# Minibinder mutations at the surface of an RPC82-related helix-turn-helix protein

The surface covered by the binder was a mostly helical, hydrophobic patch, rich in leucine and bordered by aspartates, basic residues and a tryptophan. It belonged to the RNA polymerase III subunit RPC82-related helix-turn-helix domain-containing protein of Candidatus Marsarchaeota.

Target sequence: MNARTLLEDLFPSKCALRIVAHLLERGELNVSELVRLTGMPHKSVVKNASWLKRLGIIKEKRFGRIRVYEIVRSDPIVTALYKLNRELDFKRTTGELLLVVRDGSR

Starting binder sequence: SELERVKRELESLVSKLAERYPSLKRSARRYFGSGYGPEELKEFAKSIRAIRKSDDEAVRRKARRAGLLLLAHVLLRAQQ

Modelled complex:
């Protein structure tokens, strides 16, 4: 078992990973911004954001009819992902996956 | 530290689930007692995955978060 396999097992979709990656960078985003940034269908974004909210790593704020999602900065899962994502930003700019986890056996 | 916070919360979730899932308690003990061995990690992750199939949403949520904390533990240790 390595971190990449565990990551893939725990996240239900590419959409969920993209939402987390953009929120780690921006702090908070509304649904329209998430749709634009992730390139995923609106229905998929809403479903995956709801899933992430139930896990406690993002929270929902409402401003009238507008839903805003914010990364929960105090959450230790978020801290770990933030450290990893900073190391992976270089790979994103070269066209690699947003999140690459080294095999623990190496 | 983030690693200690992750470990503490993970142990707390295991404790909350342990009465109904003794295999989870056992696999967690083996993982932390082995110095985080790869085989013990595999068994711990497997026991958490089994609980994610529960009919109880609150139990499923705890198991999913425990899995994420285990991932965080692996990632943070790799950076030390």
């Amino acid at each position: 078992m390595n971190a990449r396999t565990l990551l893939e097992d725990l996240f239900p979709s590419k959409c969920a990973l993209r939402i987390v990656a953009h929120l780690l960078e921006r702090g908070e985003l509304n649904v329209s911004e998430l749709v634009r940034l992730t390139g995923m269908p609106h229905k998929s974004v809403v479903k995956n954001a709801s899933w992430l909210k139930r896990l406690g790593i993002i929270k929902e704020k409402r401003f009238g009819r507008i839903r805003v999602y914010e990364i929960v900065r105090s959450d230790p899962i978020v801290t770990a992902l933030y450290k990893l994502n900073r190391e992976l930003d270089f790979k994103r700019t070269t066209g690699e996956l947003l999140l690459v986890v080294r095999d623990g056996s190496r | 530290s983030e690693l200690e916070r992750v470990k503490r919360e993970l142990e707390s979730l295991v404790s909350k689930l342990a009465e109904r899932y003794p295999s989870l308690k056992r696999s967690a003990r083996r993982y932390f007692g082995s110095g985080y061995g790869p085989e013990e990690l595999k068994e711990f992750a497997k026991s958490i995955r089994a609980i994610r199939k529960s009919d109880d949403e609150a139990v499923r949520r705890k198991a999913r978060r425990a899995g994420l904390l285990l991932l965080a533990h692996v990632l943070l240790r790799a950076q030390q």

The structures and the changes in binding were all computed, and none was confirmed by experiment.

The 80-residue minibinder laid helix 4 across target Leu6, Leu10, Phe11, Leu55, Ile77 and Ala80. Helix 3 met target Met1 and Asp9, while helix 1 lay against target Pro76 and Thr79. Each design was made from the running best and compared with it, beginning with the starting binder.

## L69V

The predicted verdict on L69V in the binder was much weaker binding. Leu69 on helix 4 had rested against target Ile77, and with valine no reliable complex was modelled. Valine is also hydrophobic, but it is shorter and branches next to the backbone, so it may have both missed Ile77 and strained the helix.

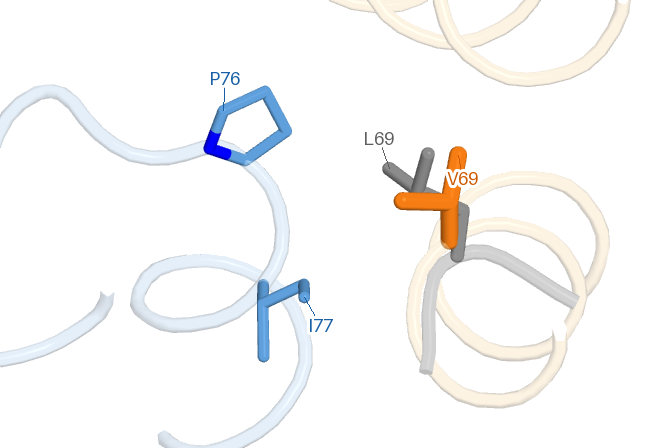
L69V beside target Pro76 and Ile77, with the old side chain in gray, the new one in orange and target residues in blue. Dashes in these pictures mark polar contacts in a single prediction; only those that persist from model to model count as bonds in the text.

## L41F

What L41F did to predicted binding, relative to the running best, was reduce it. Both side chains at this helix 3 position touched target Met1. Elsewhere, binder Val74 and Leu76 lost target Ala3 and Ala80, and binder Arg61 approached the like charge of target Arg54. The larger ring may have shifted helix 4, at a cost that new contacts with target Asp9 and Lys83 did not repay.

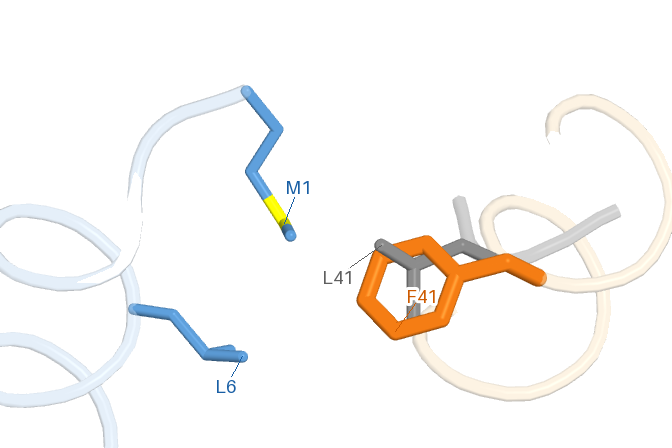
L41F with target Met1 and Leu6.

## L68Y

Against the target, L68Y was predicted to perform far worse than the running best. Leu68 on helix 4 had nestled against target Phe11 and Ile77, whereas the tyrosine design had no convincing placement. This nonpolar site probably lacked room for the ring or a partner for its hydroxyl.

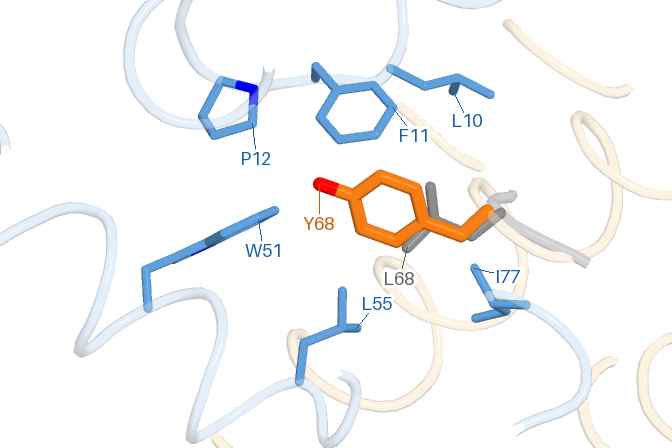
L68Y among target Leu10, Phe11, Leu55 and Ile77.

## L71P

For L71P, the computed verdict was a large loss of binding. Binder Leu71 had contacted target Ala3, Leu6, Leu7 and Leu10, and without it the binding mode became uncertain. Proline lacks both leucine's reach and a backbone amide hydrogen, so it probably distorted helix 4 as well as removing that packing.

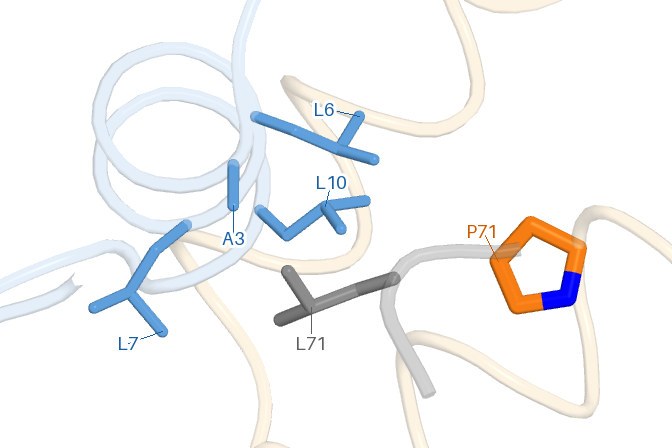
L71P laid onto the earlier design's pose, with target Ala3, Leu6, Leu7 and Leu10.

## G67W

What G67W did to modelled binding was reduce it sharply. Gly67 on helix 4 had only grazed target Leu10, yet the tryptophan design could not be placed with confidence. A residue with little contact does not always mark an empty pocket, and glycine's small size may have let the helix approach closely.

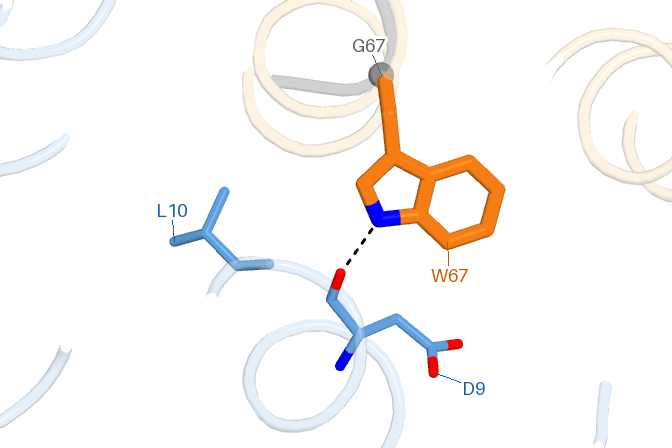
G67W next to target Asp9 and Leu10.

## L69S and V74W

The design with L69S and V74W was predicted to perform far worse than the running best. On helix 4, Leu69 had met target Ile77 and Val74 had met target Ala3, but no dependable interface remained. Serine removed hydrophobic reach, as valine had at position 69, while tryptophan added bulk. Either could have been responsible.

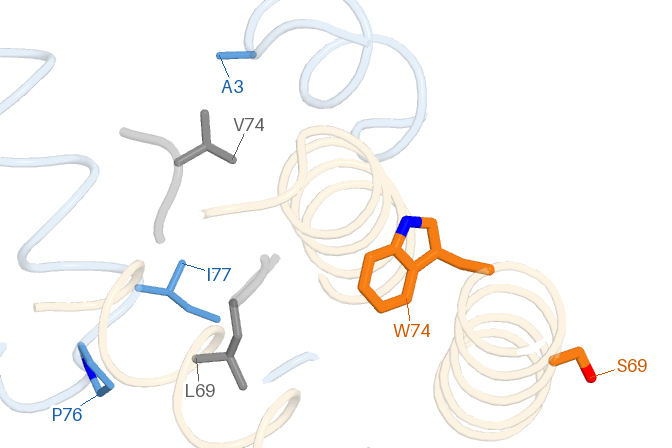
L69S and V74W laid onto the earlier design's pose, with target Ala3, Pro76 and Ile77.

## V6M and R64F

The predicted verdict on V6M with R64F was weaker binding. Val6 on helix 1 had touched target Pro76. Arg64 on helix 4 had hydrogen-bonded to the backbone of target Leu10 and leaned on target Trp51 and Leu55. Phenylalanine cannot form that bond, and methionine might have crowded Pro76, but the new complex was uncertain and the two effects were not separated.

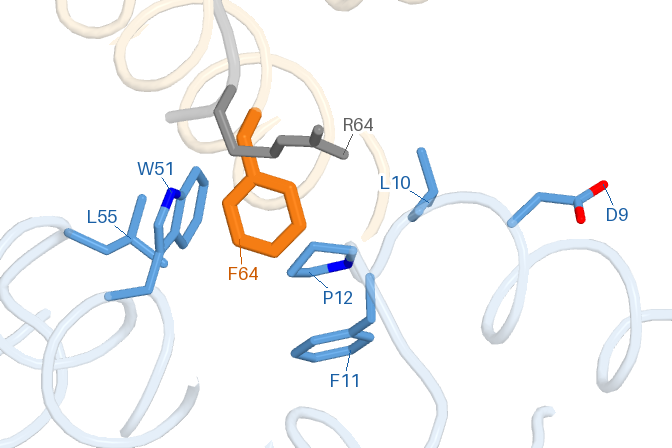
R64F with target Asp9, Leu10, Trp51 and Leu55.

## R61D and R65L

Together, R61D and R65L reduced predicted binding. On helix 4, Arg61 had lain against target Arg54. Its neighbour Arg65 had formed a salt bridge with target Asp75, hydrogen-bonded to the backbone of target Leu55 and touched target Ile77. No trustworthy arrangement emerged for the pair. Leucine's inability to make polar contacts was a plausible cause, although the charge reversal at position 61 could also have mattered.

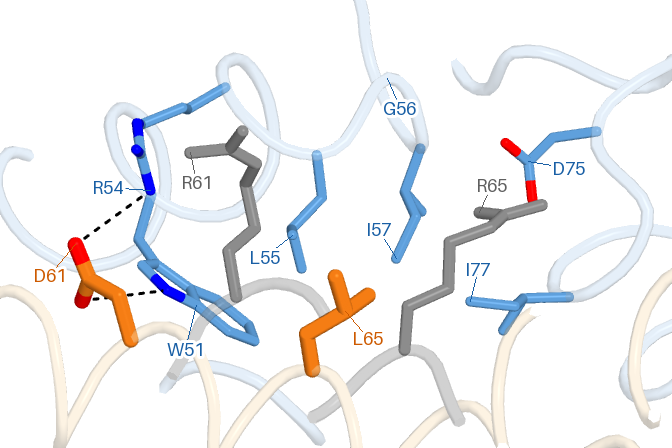
R61D and R65L with target Arg54, Leu55, Asp75 and Ile77.

## R65V

Against the target, R65V was computed to perform far worse than the running best. Valine could replace neither the salt bridge to target Asp75 nor the hydrogen bond to target Leu55, and the binder's position became unreliable. The contacts did not explain why it fared worse than the preceding pair, though valine suits a helix less well than leucine does.

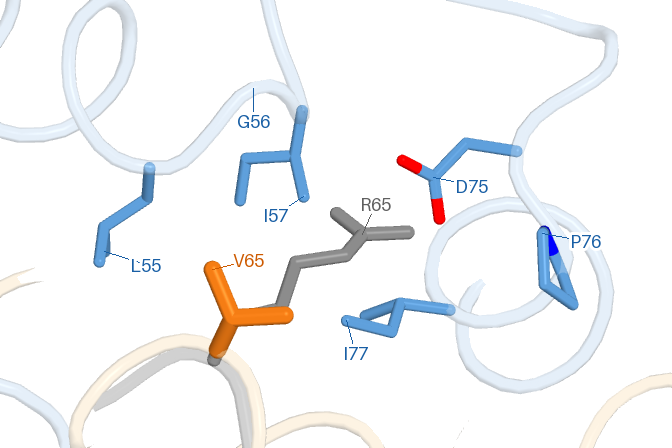
R65V laid onto the earlier design's pose, with target Leu55, Asp75 and Ile77.

## A45V

The predicted verdict on A45V was improved binding, and this design became the running best. Ala45 on helix 3 had scarcely reached target Met1 and Leu6, whereas valine pressed against target Met1, Asp9 and Leu10. Its extra methyl groups probably filled spare space.

Nearby contacts also rearranged. Binder Arg49 and Arg52 gained hydrogen bonds to the backbones of target Asp9 and Leu10, respectively, and binder Leu70 reached Leu10. The losses included Arg52's salt bridge to Asp9 and binder Arg64's hydrogen bond to Leu10.

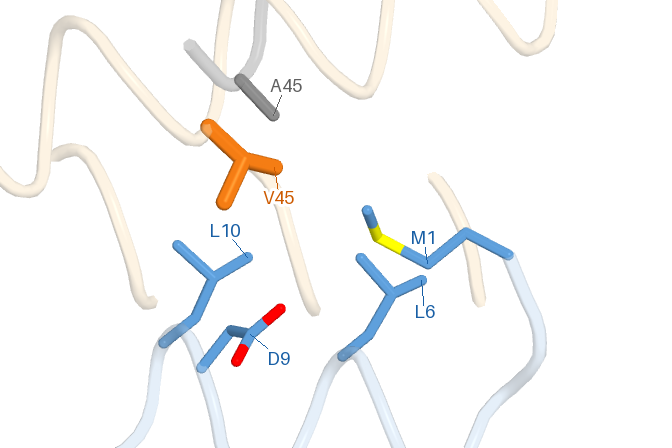
A45V with target Met1, Leu6, Asp9 and Leu10.

## R5Y

What R5Y did to predicted binding, relative to the A45V design, was reduce it. In that design, Arg5 on helix 1 only brushed target Ser74 and Pro76. Tyrosine settled against Pro76, while binder Gln79 lost contact with target Glu87. Closer local packing thus brought no overall benefit, for reasons the contacts left unclear.

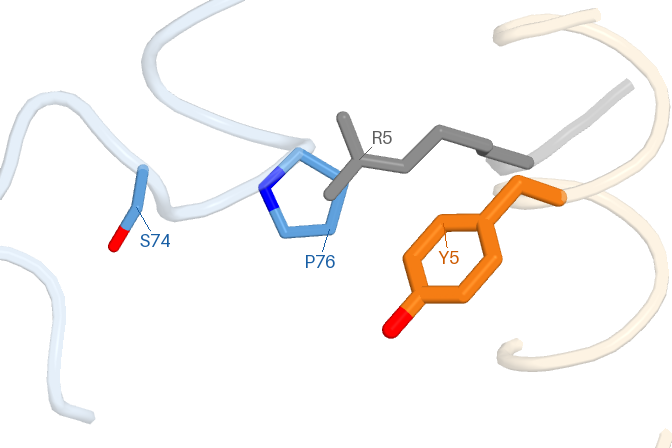
R5Y beside target Ser74 and Pro76.

## L76F

Against the target, L76F was predicted to perform far worse than the running best. Leu76 on helix 4 had covered target Ala80, and phenylalanine yielded no well-defined complex. An alanine lets a partner helix come close, which may have left too little room for a rigid ring.

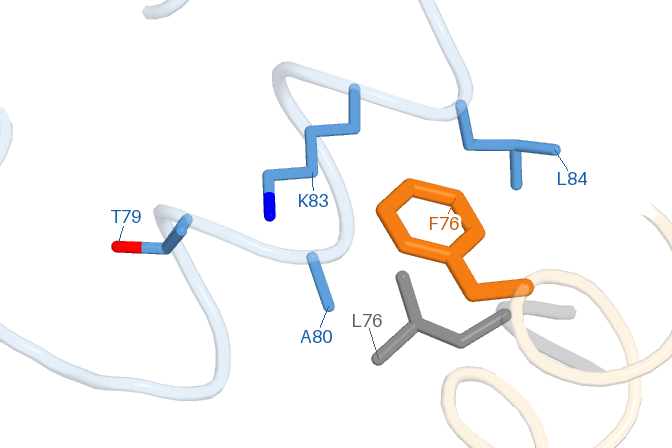
L76F with target Thr79, Ala80, Lys83 and Leu84.

## E2Q and G67V

The computed verdict on E2Q with G67V was much weaker binding. Glu2 on helix 1 had contacted target Thr79 and Lys83, and Gly67 on helix 4 had skimmed target Leu10. The new design had no reliable placement. Crowding at position 67 would agree with the G67W result, but the loss of charge at position 2 could not be excluded.

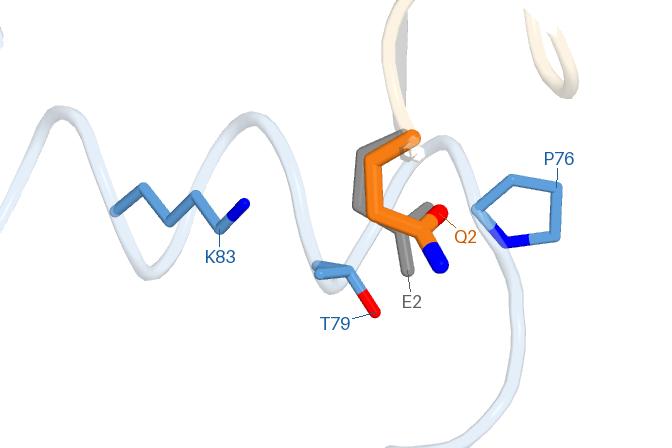
E2Q laid onto the earlier design's pose, with target Pro76, Thr79 and Lys83.

## R65K

The effect of R65K on modelled binding was to reduce it. Lysine kept the salt bridge to target Asp75, the hydrogen bond to target Leu55 and the contact with target Ile77. However, binder Arg61 and Arg64 lost their packing against target Arg54 and Leu55, while binder Ala72 and Gln79 reached target Ile77 and Lys83. Positive charge alone seemed insufficient, perhaps because arginine's broad, flat tip positioned helix 4 better.

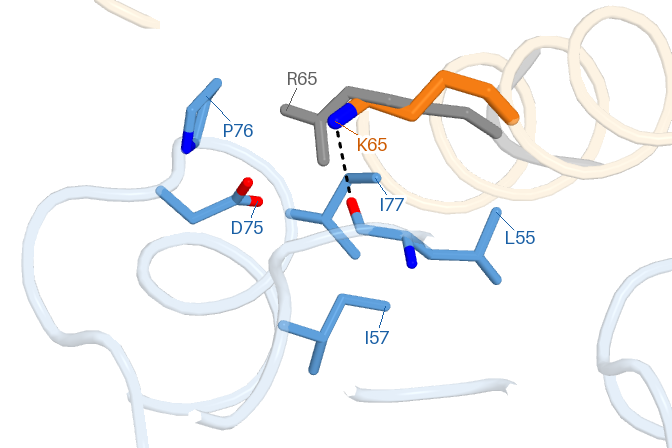
R65K with target Leu55, Asp75 and Ile77.

## L75I

Against the target, L75I was predicted to perform far better than the running best, and it was carried forward with A45V. In the A45V design, Leu75 on helix 4 had rested on target Leu84. Isoleucine kept that contact and added target Ala80, while binder Ala72 met target Ile77. Since the two side chains are isomers, the gain probably came from a shape that seated this end of the helix more snugly.

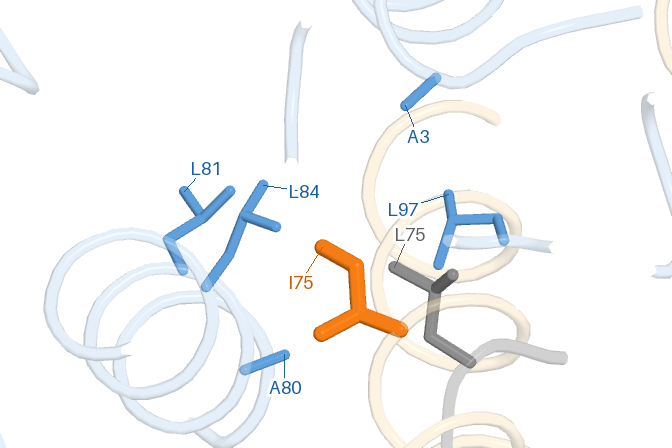
L75I among target Ala3, Ala80, Leu81 and Leu84.

## E2D and R64S

The predicted verdict on E2D with R64S was improved binding, and both mutations joined the running best. On helix 1, Asp2 kept glutamate's contact with target Thr79 and added target Pro76. On helix 4, Arg64 had touched target Leu55 but sat near the like charge of target Arg54. Serine preserved the Leu55 contact without that charge, and binder Glu57, Arg60 and Arg61 gathered against target Trp51. Reduced repulsion and bulk may have helped, although neither mutation was tested alone.

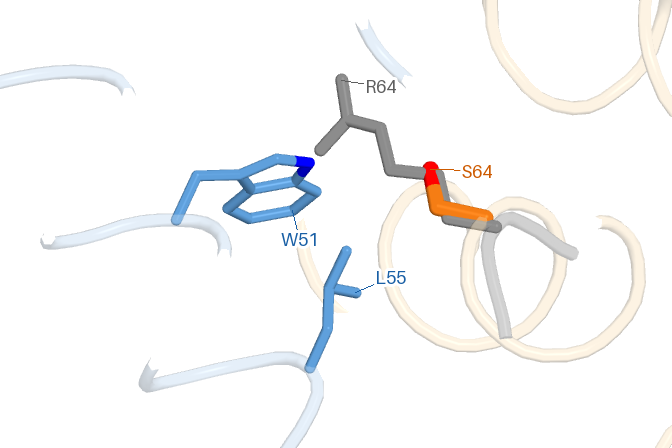
R64S with target Trp51 and Leu55.

## R52M

What R52M did to predicted binding was reduce it greatly. Arg52 on helix 3 had hydrogen-bonded to the backbones of target Asp9 and Leu10, and the methionine design gave no credible complex. Methionine is long and flexible, but its side chain cannot donate hydrogen bonds, so the mutation probably removed a polar anchor.

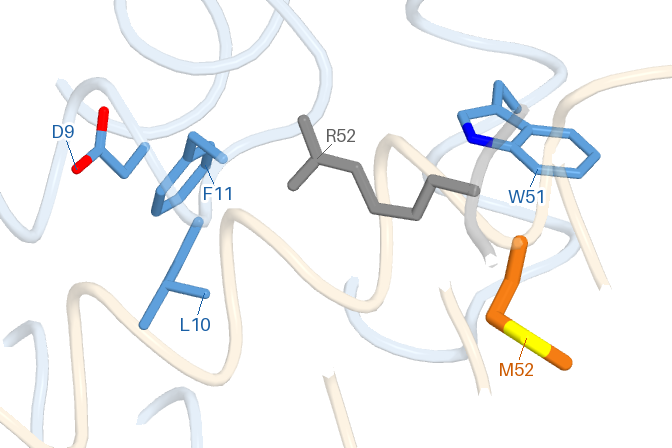
R52M laid onto the earlier design's pose, with target Asp9, Leu10, Phe11 and Trp51.

## The design carried forward

The best design overall combined E2D, A45V, R64S and L75I. It was predicted to bind far better than the starting binder, and its interface was modelled with confidence.

Final binder sequence: SDLERVKRELESLVSKLAERYPSLKRSARRYFGSGYGPEELKEFVKSIRAIRKSDDEAVRRKASRAGLLLLAHVILRAQQ

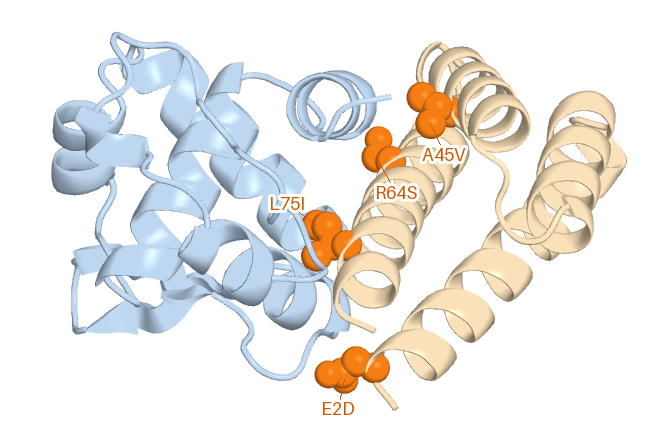
The whole final complex, with the target in pale blue, the binder in pale orange and the side chains that differ from the start as orange spheres.

## What this target wants from a binder

The predictions favored a closely fitted aliphatic face on helix 4. Binder Leu68 and Leu69 covered target Ile77, binder Leu71 met target Leu6, Leu7, Leu10 and Phe11, and binder Ile75 and Leu76 lay over target Ala80. The two gains traceable to single mutations came from modest hydrophobic adjustments: isoleucine at position 75 and, on helix 3, valine at position 45.

Around that core, they favored arginine at binder position 65, facing target Asp75 and the Leu55 backbone, and at position 52, facing the backbone of target Asp9 and Leu10. Even lysine fell short at 65. Aspartate at binder position 2 and a small, neutral serine at 64 were favored as a pair.

The predictions argued against aromatic replacements at binder positions 5, 41, 68 and 76, shorter side chains at 69, proline at 71, and nonpolar residues at 52 or 65. They also supported keeping glycine at 67, where both designs carrying a larger residue were expected to bind far more weakly.